# Nanobody mutations against a DUF503 domain-containing protein

The target is a DUF503 domain-containing protein from Eisenbacteria bacterium: MFVGIVRIELHVPGASSLKDKRSVVRSLKDRIRERCSAAVAEVDHQDLWQRCALGVVVVSGTSHHIDELLQSVRQQVYSTPGAELLDWQEQRA

The starting nanobody, numbered sequentially along its chain, is: QVQLVESGGGLVQAGDSLRLSCAASGRTLSLVAMAWFRQAPGKEREFVAAILTGGDRTYYADSVRGRFTISKDNAKNTVNLRMNSLKSEDTAIYYCAAVTSLRIELLGRPSLYDYWGQGTQVTVSS

Structure prediction before any mutation:
Amino acid sequence: MFVGIVRIELHVPGASSLKDKRSVVRSLKDRIRERCSAAVAEVDHQDLWQRCALGVVVVSGTSHHIDELLQSVRQQVYSTPGAELLDWQEQRA
Amino acid sequence: QVQLVESGGGLVQAGDSLRLSCAASGRTLSLVAMAWFRQAPGKEREFVAAILTGGDRTYYADSVRGRFTISKDNAKNTVNLRMNSLKSEDTAIYYCAAVTSLRIELLGRPSLYDYWGQGTQVTVSS
């Protein structure tokens, strides 16, 4: 059993309210969960308009499939208008 | 588990252009950023440029901004550095580097990077 864990720090430069941020973040979280077969939660910066930290966990029977799942998560981040990647802190368990 | 091999170095004259390539092999899907560093004789290794493997965010040292362009080809797992308007102070060994965990504020630090190539020499004569 292989487990991939990533902490993702995001900048949301166009947000002028918590509502603006939540719209971007919720859409991204939904796509990560649905398209990447991942567990995802917001883990920090809930009170900041332009910052978000996501925790993501994926599980697989092979290390290569973990690589593919995490690349898919990165692709969802890269393709999200209004969100910019600041940090990607990856661990394996 | 990632190997990096640089190519394209050589001897050129000031004002010329040169293109470096870095080929990555192995577990390349795990890479989140790639970068170029350089080291002149008697100096510490210096950041040149970095690119996120998503392909649309690039970072440059002030000394090369506007003259150098980093790009990547995901299909070939290569990162290129196009160097225009070369100067004698650009003379150095150029190293390719790659990493699996990223902190944007640390892109310029050699200690961020897990994988390194052997380097390729660039010499700019006046």

Every structure and binding outcome here comes from computation, not experiment.

## Step 1: phenylalanine in place of Arg27

Binder Arg27, in CDR1, forms a salt bridge with target Asp67, close to the like-charged target Arg92. How does an aromatic ring fare?

Prediction: Binding is much weaker, with no reliable pose. The salt bridge probably outweighs any nearby repulsion.

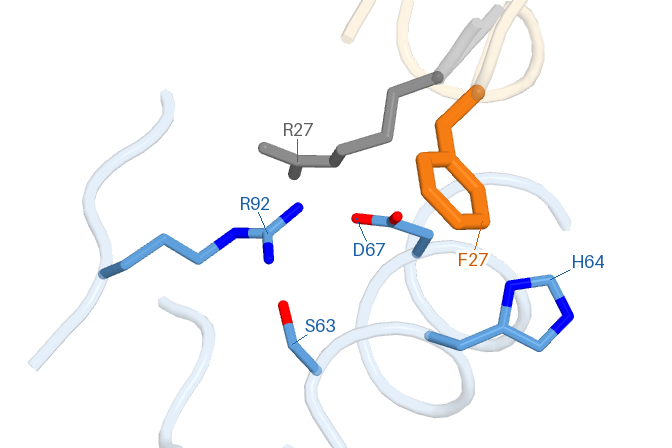
Phenylalanine (orange) in place of Arg27 (gray), with target Ser63, His64, Asp67 and Arg92 (blue). Here and below, any dashes link polar atoms that lie close in one sampled model; the discussion ignores those that don't recur across predictions.

## Step 2: leucine in place of Ile104

In CDR3, Ile104 rests against target Leu86 and makes backbone hydrogen bonds to it and to Asp87. What does its isomer do?

Prediction: The effect is negative, and the pose is uncertain. Isoleucine's beta branch may better suit pairing with a target strand.

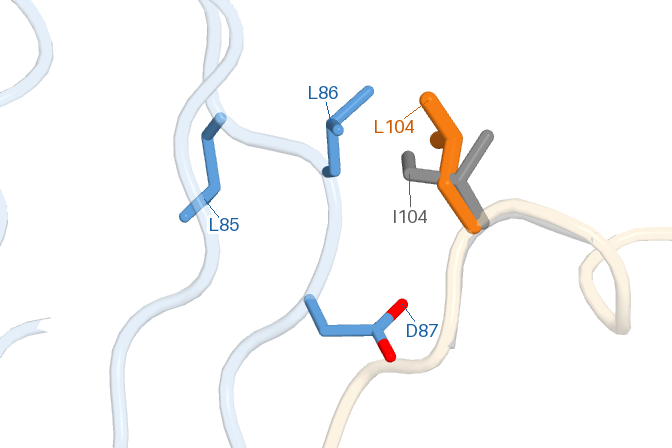
Leucine in place of Ile104, with target Leu85, Leu86 and Asp87.

## Step 3: isoleucine in place of Val32, alanine in place of Gly54, tyrosine in place of Arg57, proline in place of Arg103

Val32 (CDR1) lies against target Arg74 and Trp88. In CDR2, Gly54 grazes target Tyr78 and Arg57 hydrogen-bonds to the target's Leu85 backbone. Arg103 (CDR3) forms a salt bridge with target Asp87. What follows?

Prediction: The set greatly destabilizes the complex, leaving no dependable pose. Proline removes the salt bridge and could distort strand pairing, but its share is unknown.

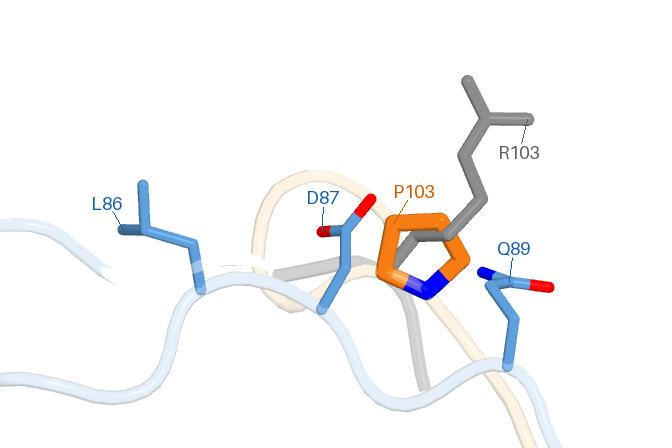
Proline in place of Arg103, overlaid on the earlier pose, with target Leu86, Asp87 and Gln89.

## Step 4: aspartate in place of Ser101

Ser101, in CDR3, hydrogen-bonds to the backbone of target Glu90. How does an acid fare?

Prediction: It is strongly deleterious, and no trustworthy pose emerges. Aspartate may be repelled by Glu90, and its charged side chain cannot donate a hydrogen bond.

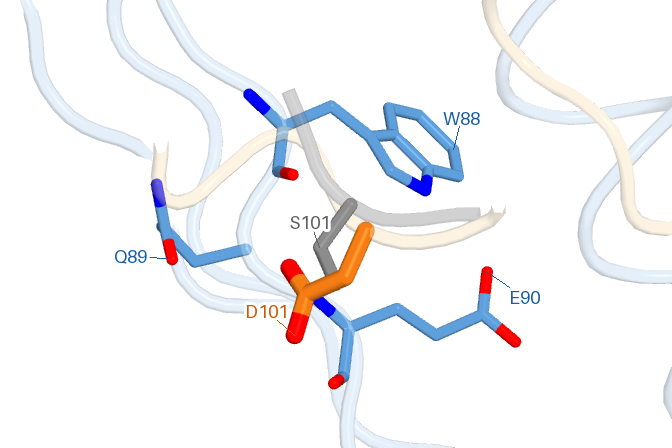
Aspartate in place of Ser101, overlaid on the earlier pose, with target Trp88, Gln89 and Glu90.

## Step 5: asparagine in place of Leu52

Leu52, in CDR2, only brushes target Tyr78. What does a polar replacement do?

Prediction: Binding is far weaker, with the pose unresolved. So light a contact does not explain this; leucine may support the loop's shape.

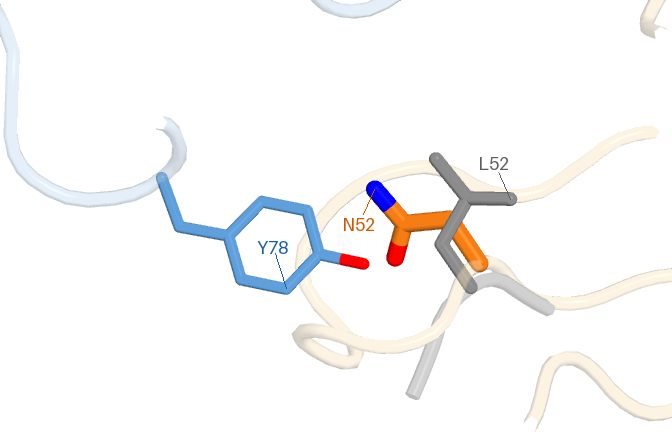
Asparagine in place of Leu52, overlaid on the earlier pose, with target Tyr78.

## Step 6: alanine in place of Leu29

The backbone of Leu29, in CDR1, hydrogen-bonds to target Arg74. What happens when the side chain shrinks?

Prediction: The mutation is about neutral. The bond persists, presumably because it needs only the backbone. The starting design remains the baseline.

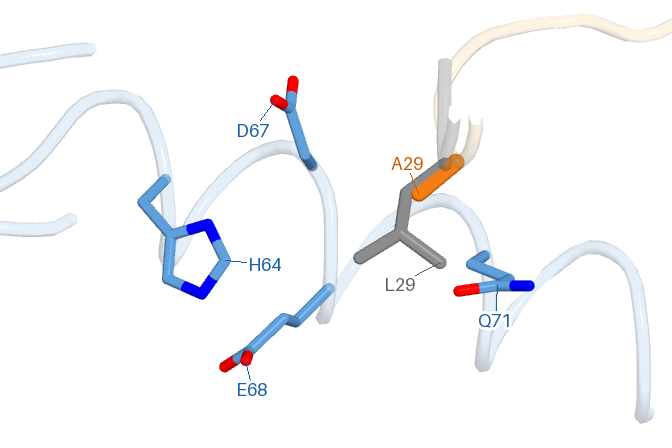
Alanine in place of Leu29, with target His64, Asp67, Glu68 and Gln71.

## Step 7: asparagine in place of Ser101

How does an amide compare with this CDR3 serine, which bonds to the backbone of target Glu90?

Prediction: Binding is much stronger, and this becomes the baseline. Asn101 keeps the bond and reaches target Gln89, while binder Leu102 settles against target Leu85. The amide likely adds contact without aspartate's charge.

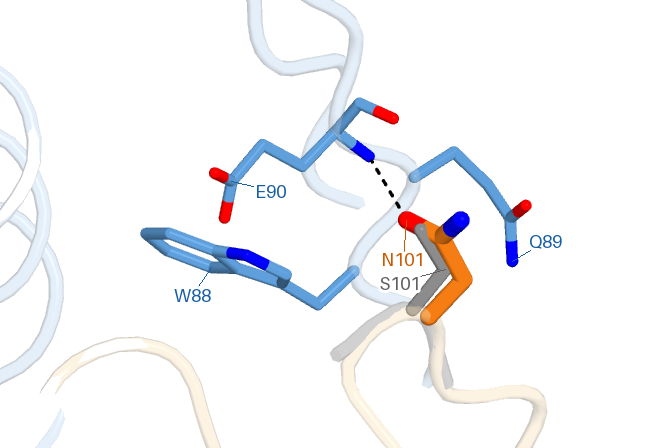
Asparagine in place of Ser101, with target Trp88, Gln89 and Glu90.

## Step 8: isoleucine in place of Val32, serine in place of Thr100, serine in place of Asn101, alanine in place of Glu105

Val32 meets target Arg74 and Trp88. In CDR3, Thr100 skims target Trp88 and Glu90, Asn101 engages Gln89 and Glu90, and Glu105 has no lasting partner. What is the combined effect?

Prediction: It is negative. Ile32 keeps valine's partners, but the contacts gained in step 7 vanish. Losing asparagine is a plausible cause, though not isolated here.

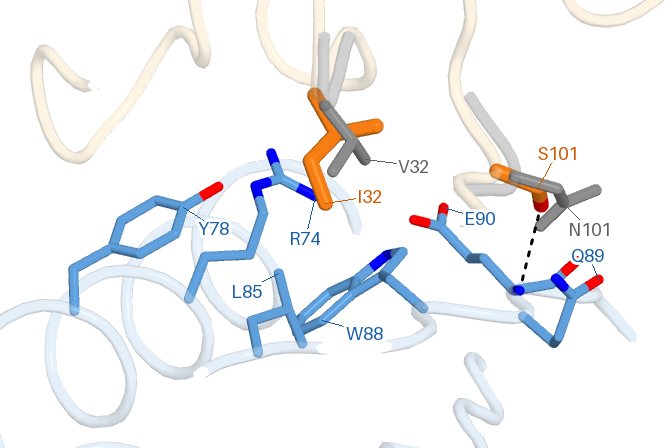
Isoleucine in place of Val32 and serine in place of Asn101, with target Arg74, Tyr78, Leu85, Trp88, Gln89 and Glu90.

## Step 9: threonine in place of Leu31, glycine in place of Leu52, serine in place of Gly54, arginine in place of Gly55

Leu31 (CDR1) grazes target Arg74. In CDR2, Leu52 now leans on target Tyr78, Gly55 brushes it, and Gly54's backbone bonds to target Gln75. How does this set fare?

Prediction: It is highly deleterious, with no credible pose. Removing Leu52 may contribute, as in step 5, but the mutations cannot be separated.

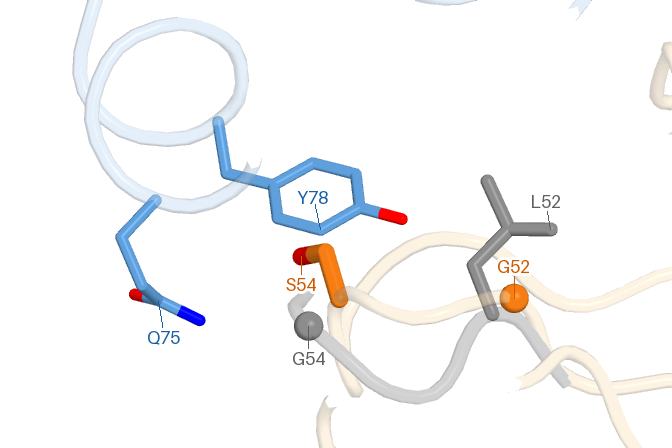
Serine in place of Gly54 and glycine in place of Leu52, overlaid on the earlier pose, with target Gln75 and Tyr78.

## Step 10: tryptophan in place of Leu31

Leu31 makes only glancing contact with target Arg74. What does a larger side chain do?

Prediction: Binding is weaker. Trp31 stays marginal, and binder Leu29 gains contact with target Asp67. These contacts do not explain the loss.

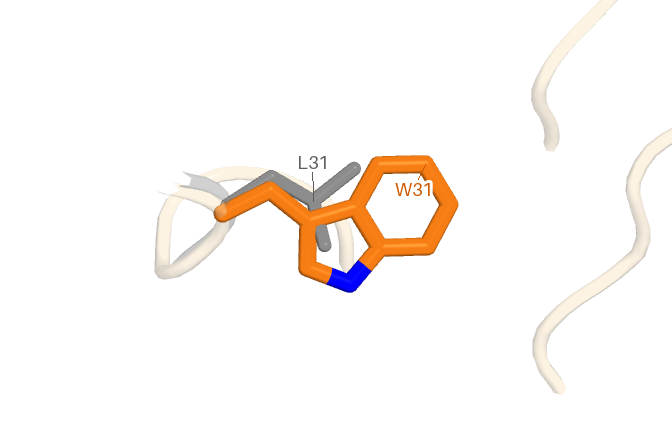
Tryptophan in place of Leu31, with no target residue close enough to draw.

## Step 11: isoleucine in place of Gly54

Gly54 bonds through its backbone to Gln75, on a target helix. What does a branched hydrocarbon do here?

Prediction: It stabilizes the complex and joins the baseline. Ile54 nestles among target Gln71, Arg74, Gln75 and Tyr78, probably covering their nonpolar portions. Binder Thr53 and the Leu31 backbone gain hydrogen bonds to Arg74, and Leu29 meets target Asp67. Binder Leu52 and Leu102 lose their packing against target Tyr78 and Leu85, respectively.

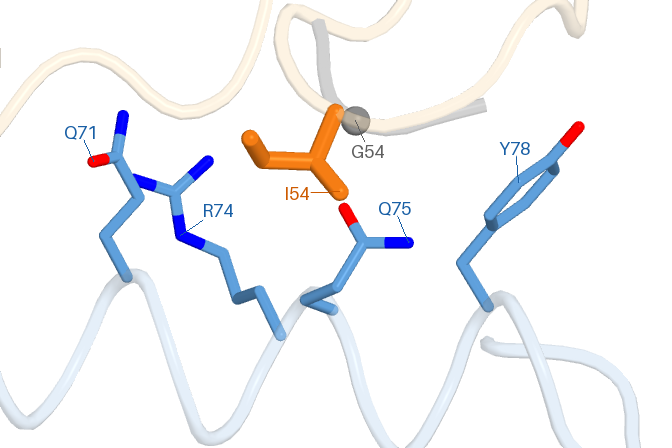
Isoleucine in place of Gly54, with target Gln71, Arg74, Gln75 and Tyr78.

## Step 12: threonine in place of Ile54

Ile54 contacts target Gln71, Arg74, Gln75 and Tyr78. How does a smaller, polar branch compare?

Prediction: Binding is much weaker. Thr54 keeps only Arg74 and Gln75, and binder Leu31, Thr53 and Arg57 lose their hydrogen bonds to the target. Isoleucine's nonpolar bulk apparently helps seat the surrounding loops.

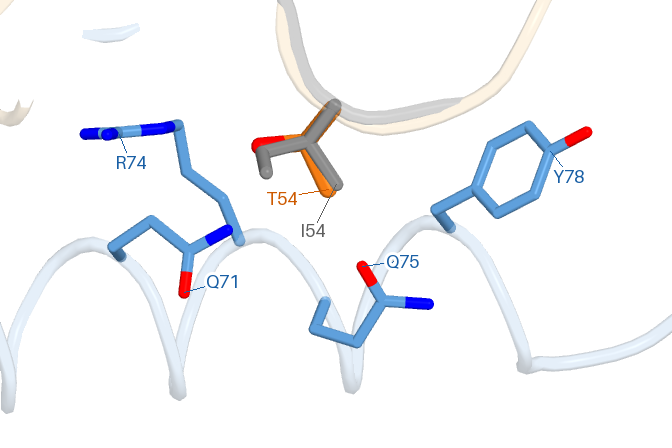
Threonine in place of Ile54, with target Gln71, Arg74, Gln75 and Tyr78.

## Step 13: threonine in place of Ser30, serine in place of Gly55, arginine in place of Thr100, alanine in place of Glu105

Ser30 (CDR1) skims target Asp67, Gly55 skims Tyr78, and Thr100 skims Trp88 and Glu90. Glu105 has no stable contact. What do these peripheral mutations do?

Prediction: They are beneficial together, and all enter the baseline. Ser55 rests on Tyr78, Thr30 and Arg100 stay marginal, and Ala105 remains unengaged. Binder Thr53 adds a backbone bond to target Arg74, while Leu29 and Arg57 lose their hydrogen bonds to the target. Added positive charge may suit the target's acidic residues, but no single mutation earns the credit.

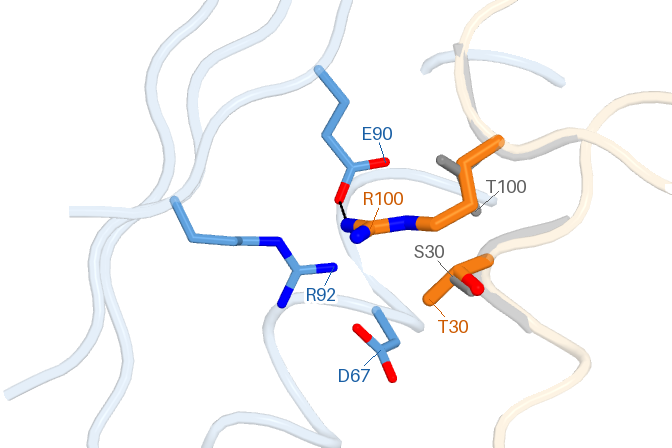
Arginine in place of Thr100 and threonine in place of Ser30, with target Asp67, Glu90 and Arg92.

## Step 14: leucine in place of Ile54, tryptophan in place of Asn101, phenylalanine in place of Leu102, glutamate in place of Ile104

Ile54 sits on the target helix. In CDR3, Asn101 engages target Gln89 and Glu90, Leu102's backbone bonds to Trp88 and Gln89, and Ile104 pairs with Leu86. What results?

Prediction: The effect is strongly negative, and no reliable pose remains. Crowding by the rings or a charge beside Leu86 could each contribute.

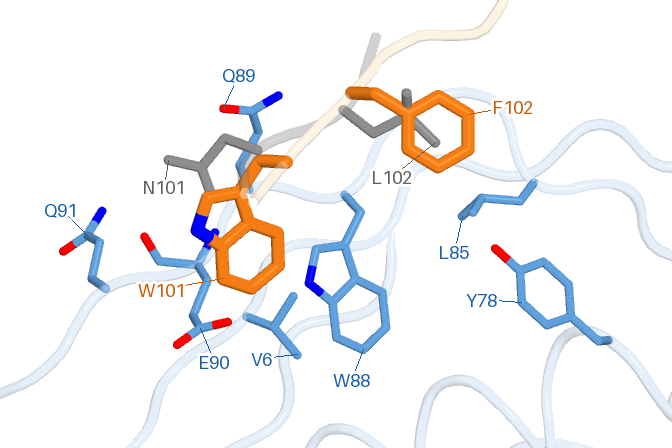
Tryptophan in place of Asn101 and phenylalanine in place of Leu102, overlaid on the earlier pose, with target Val6, Tyr78, Leu85, Trp88, Gln89, Glu90 and Gln91.

## Step 15: serine in place of Ile104

Ile104 meets target Leu86 through both backbone and side chain. How does a small hydroxyl group fare?

Prediction: It greatly destabilizes the complex, leaving the pose in doubt. Serine probably offers too little nonpolar surface to Leu86.

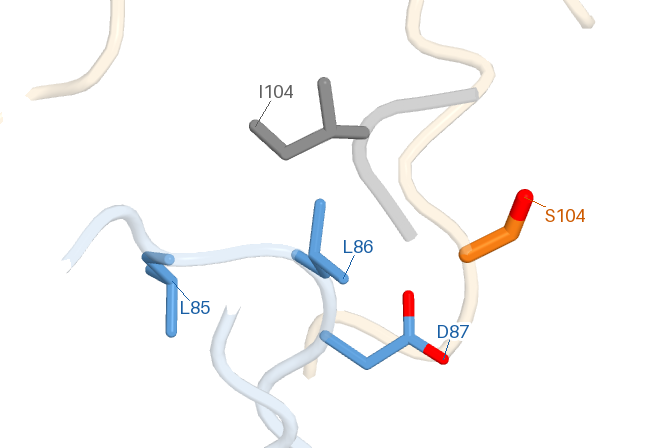
Serine in place of Ile104, overlaid on the earlier pose, with target Leu85, Leu86 and Asp87.

## Step 16: serine in place of Thr30, alanine in place of Ser55, serine in place of Asn101, leucine in place of Ile104

Thr30 brushes target Asp67 and Arg92. Ser55 meets target Tyr78, Asn101 meets Gln89 and Glu90, and Ile104 meets Leu86. What do these conservative mutations do?

Prediction: Binding is weaker. Ser30 stays marginal, and Ala55 and Leu104 keep their predecessors' contacts, but binder residues 101 and 102 both lose hold of Gln89. Steps 2 and 7 suggest that positions 104 and 101 may each contribute.

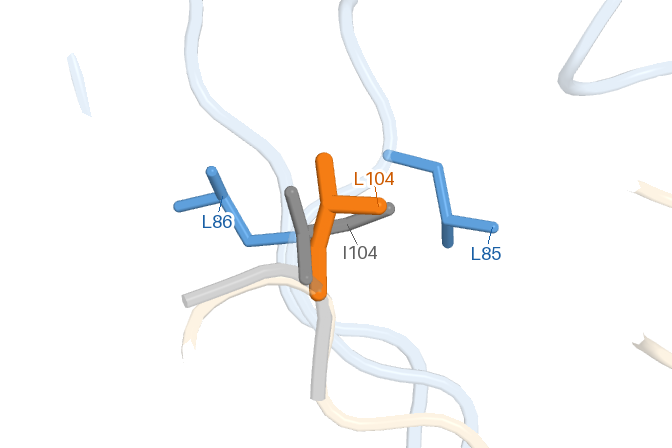
Leucine in place of Ile104, with target Leu85 and Leu86.

## What this target wants

The best design is the baseline from step 13: QVQLVESGGGLVQAGDSLRLSCAASGRTLTLVAMAWFRQAPGKEREFVAAILTISDRTYYADSVRGRFTISKDNAKNTVNLRMNSLKSEDTAIYYCAAVRNLRIALLGRPSLYDYWGQGTQVTVSS

It carries Thr30, Ile54, Ser55, Arg100, Asn101 and Ala105. Its modelled interface is confident, and its predicted binding is much stronger than at the start.

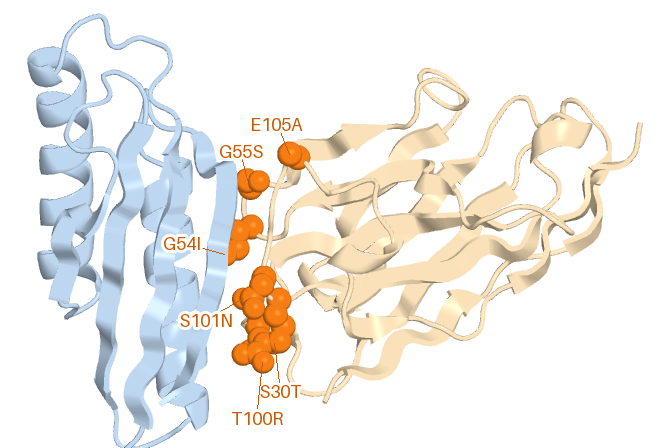
The final complex, with the target pale blue, the binder pale orange and side chains that differ from the start as orange spheres.

Along the target strand from Leu86 to Glu90, the predictions favor backbone pairing through binder Leu102 and Ile104. They prefer a neutral amide at binder position 101, which reaches Gln89, and a beta-branched hydrophobic side chain at 104.

On the target's helical face, they favor binder Arg27 opposite Asp67 and nonpolar Ile54 beside Gln71, Arg74, Gln75 and Tyr78. Binder Leu31, Val32 and Thr53 also engage Arg74, and Leu52 appears worth keeping despite little direct contact.

The predictions disfavor phenylalanine at binder position 27, tryptophan at 31, asparagine at 52, threonine at 54, aspartate at 101, and serine or leucine at 104.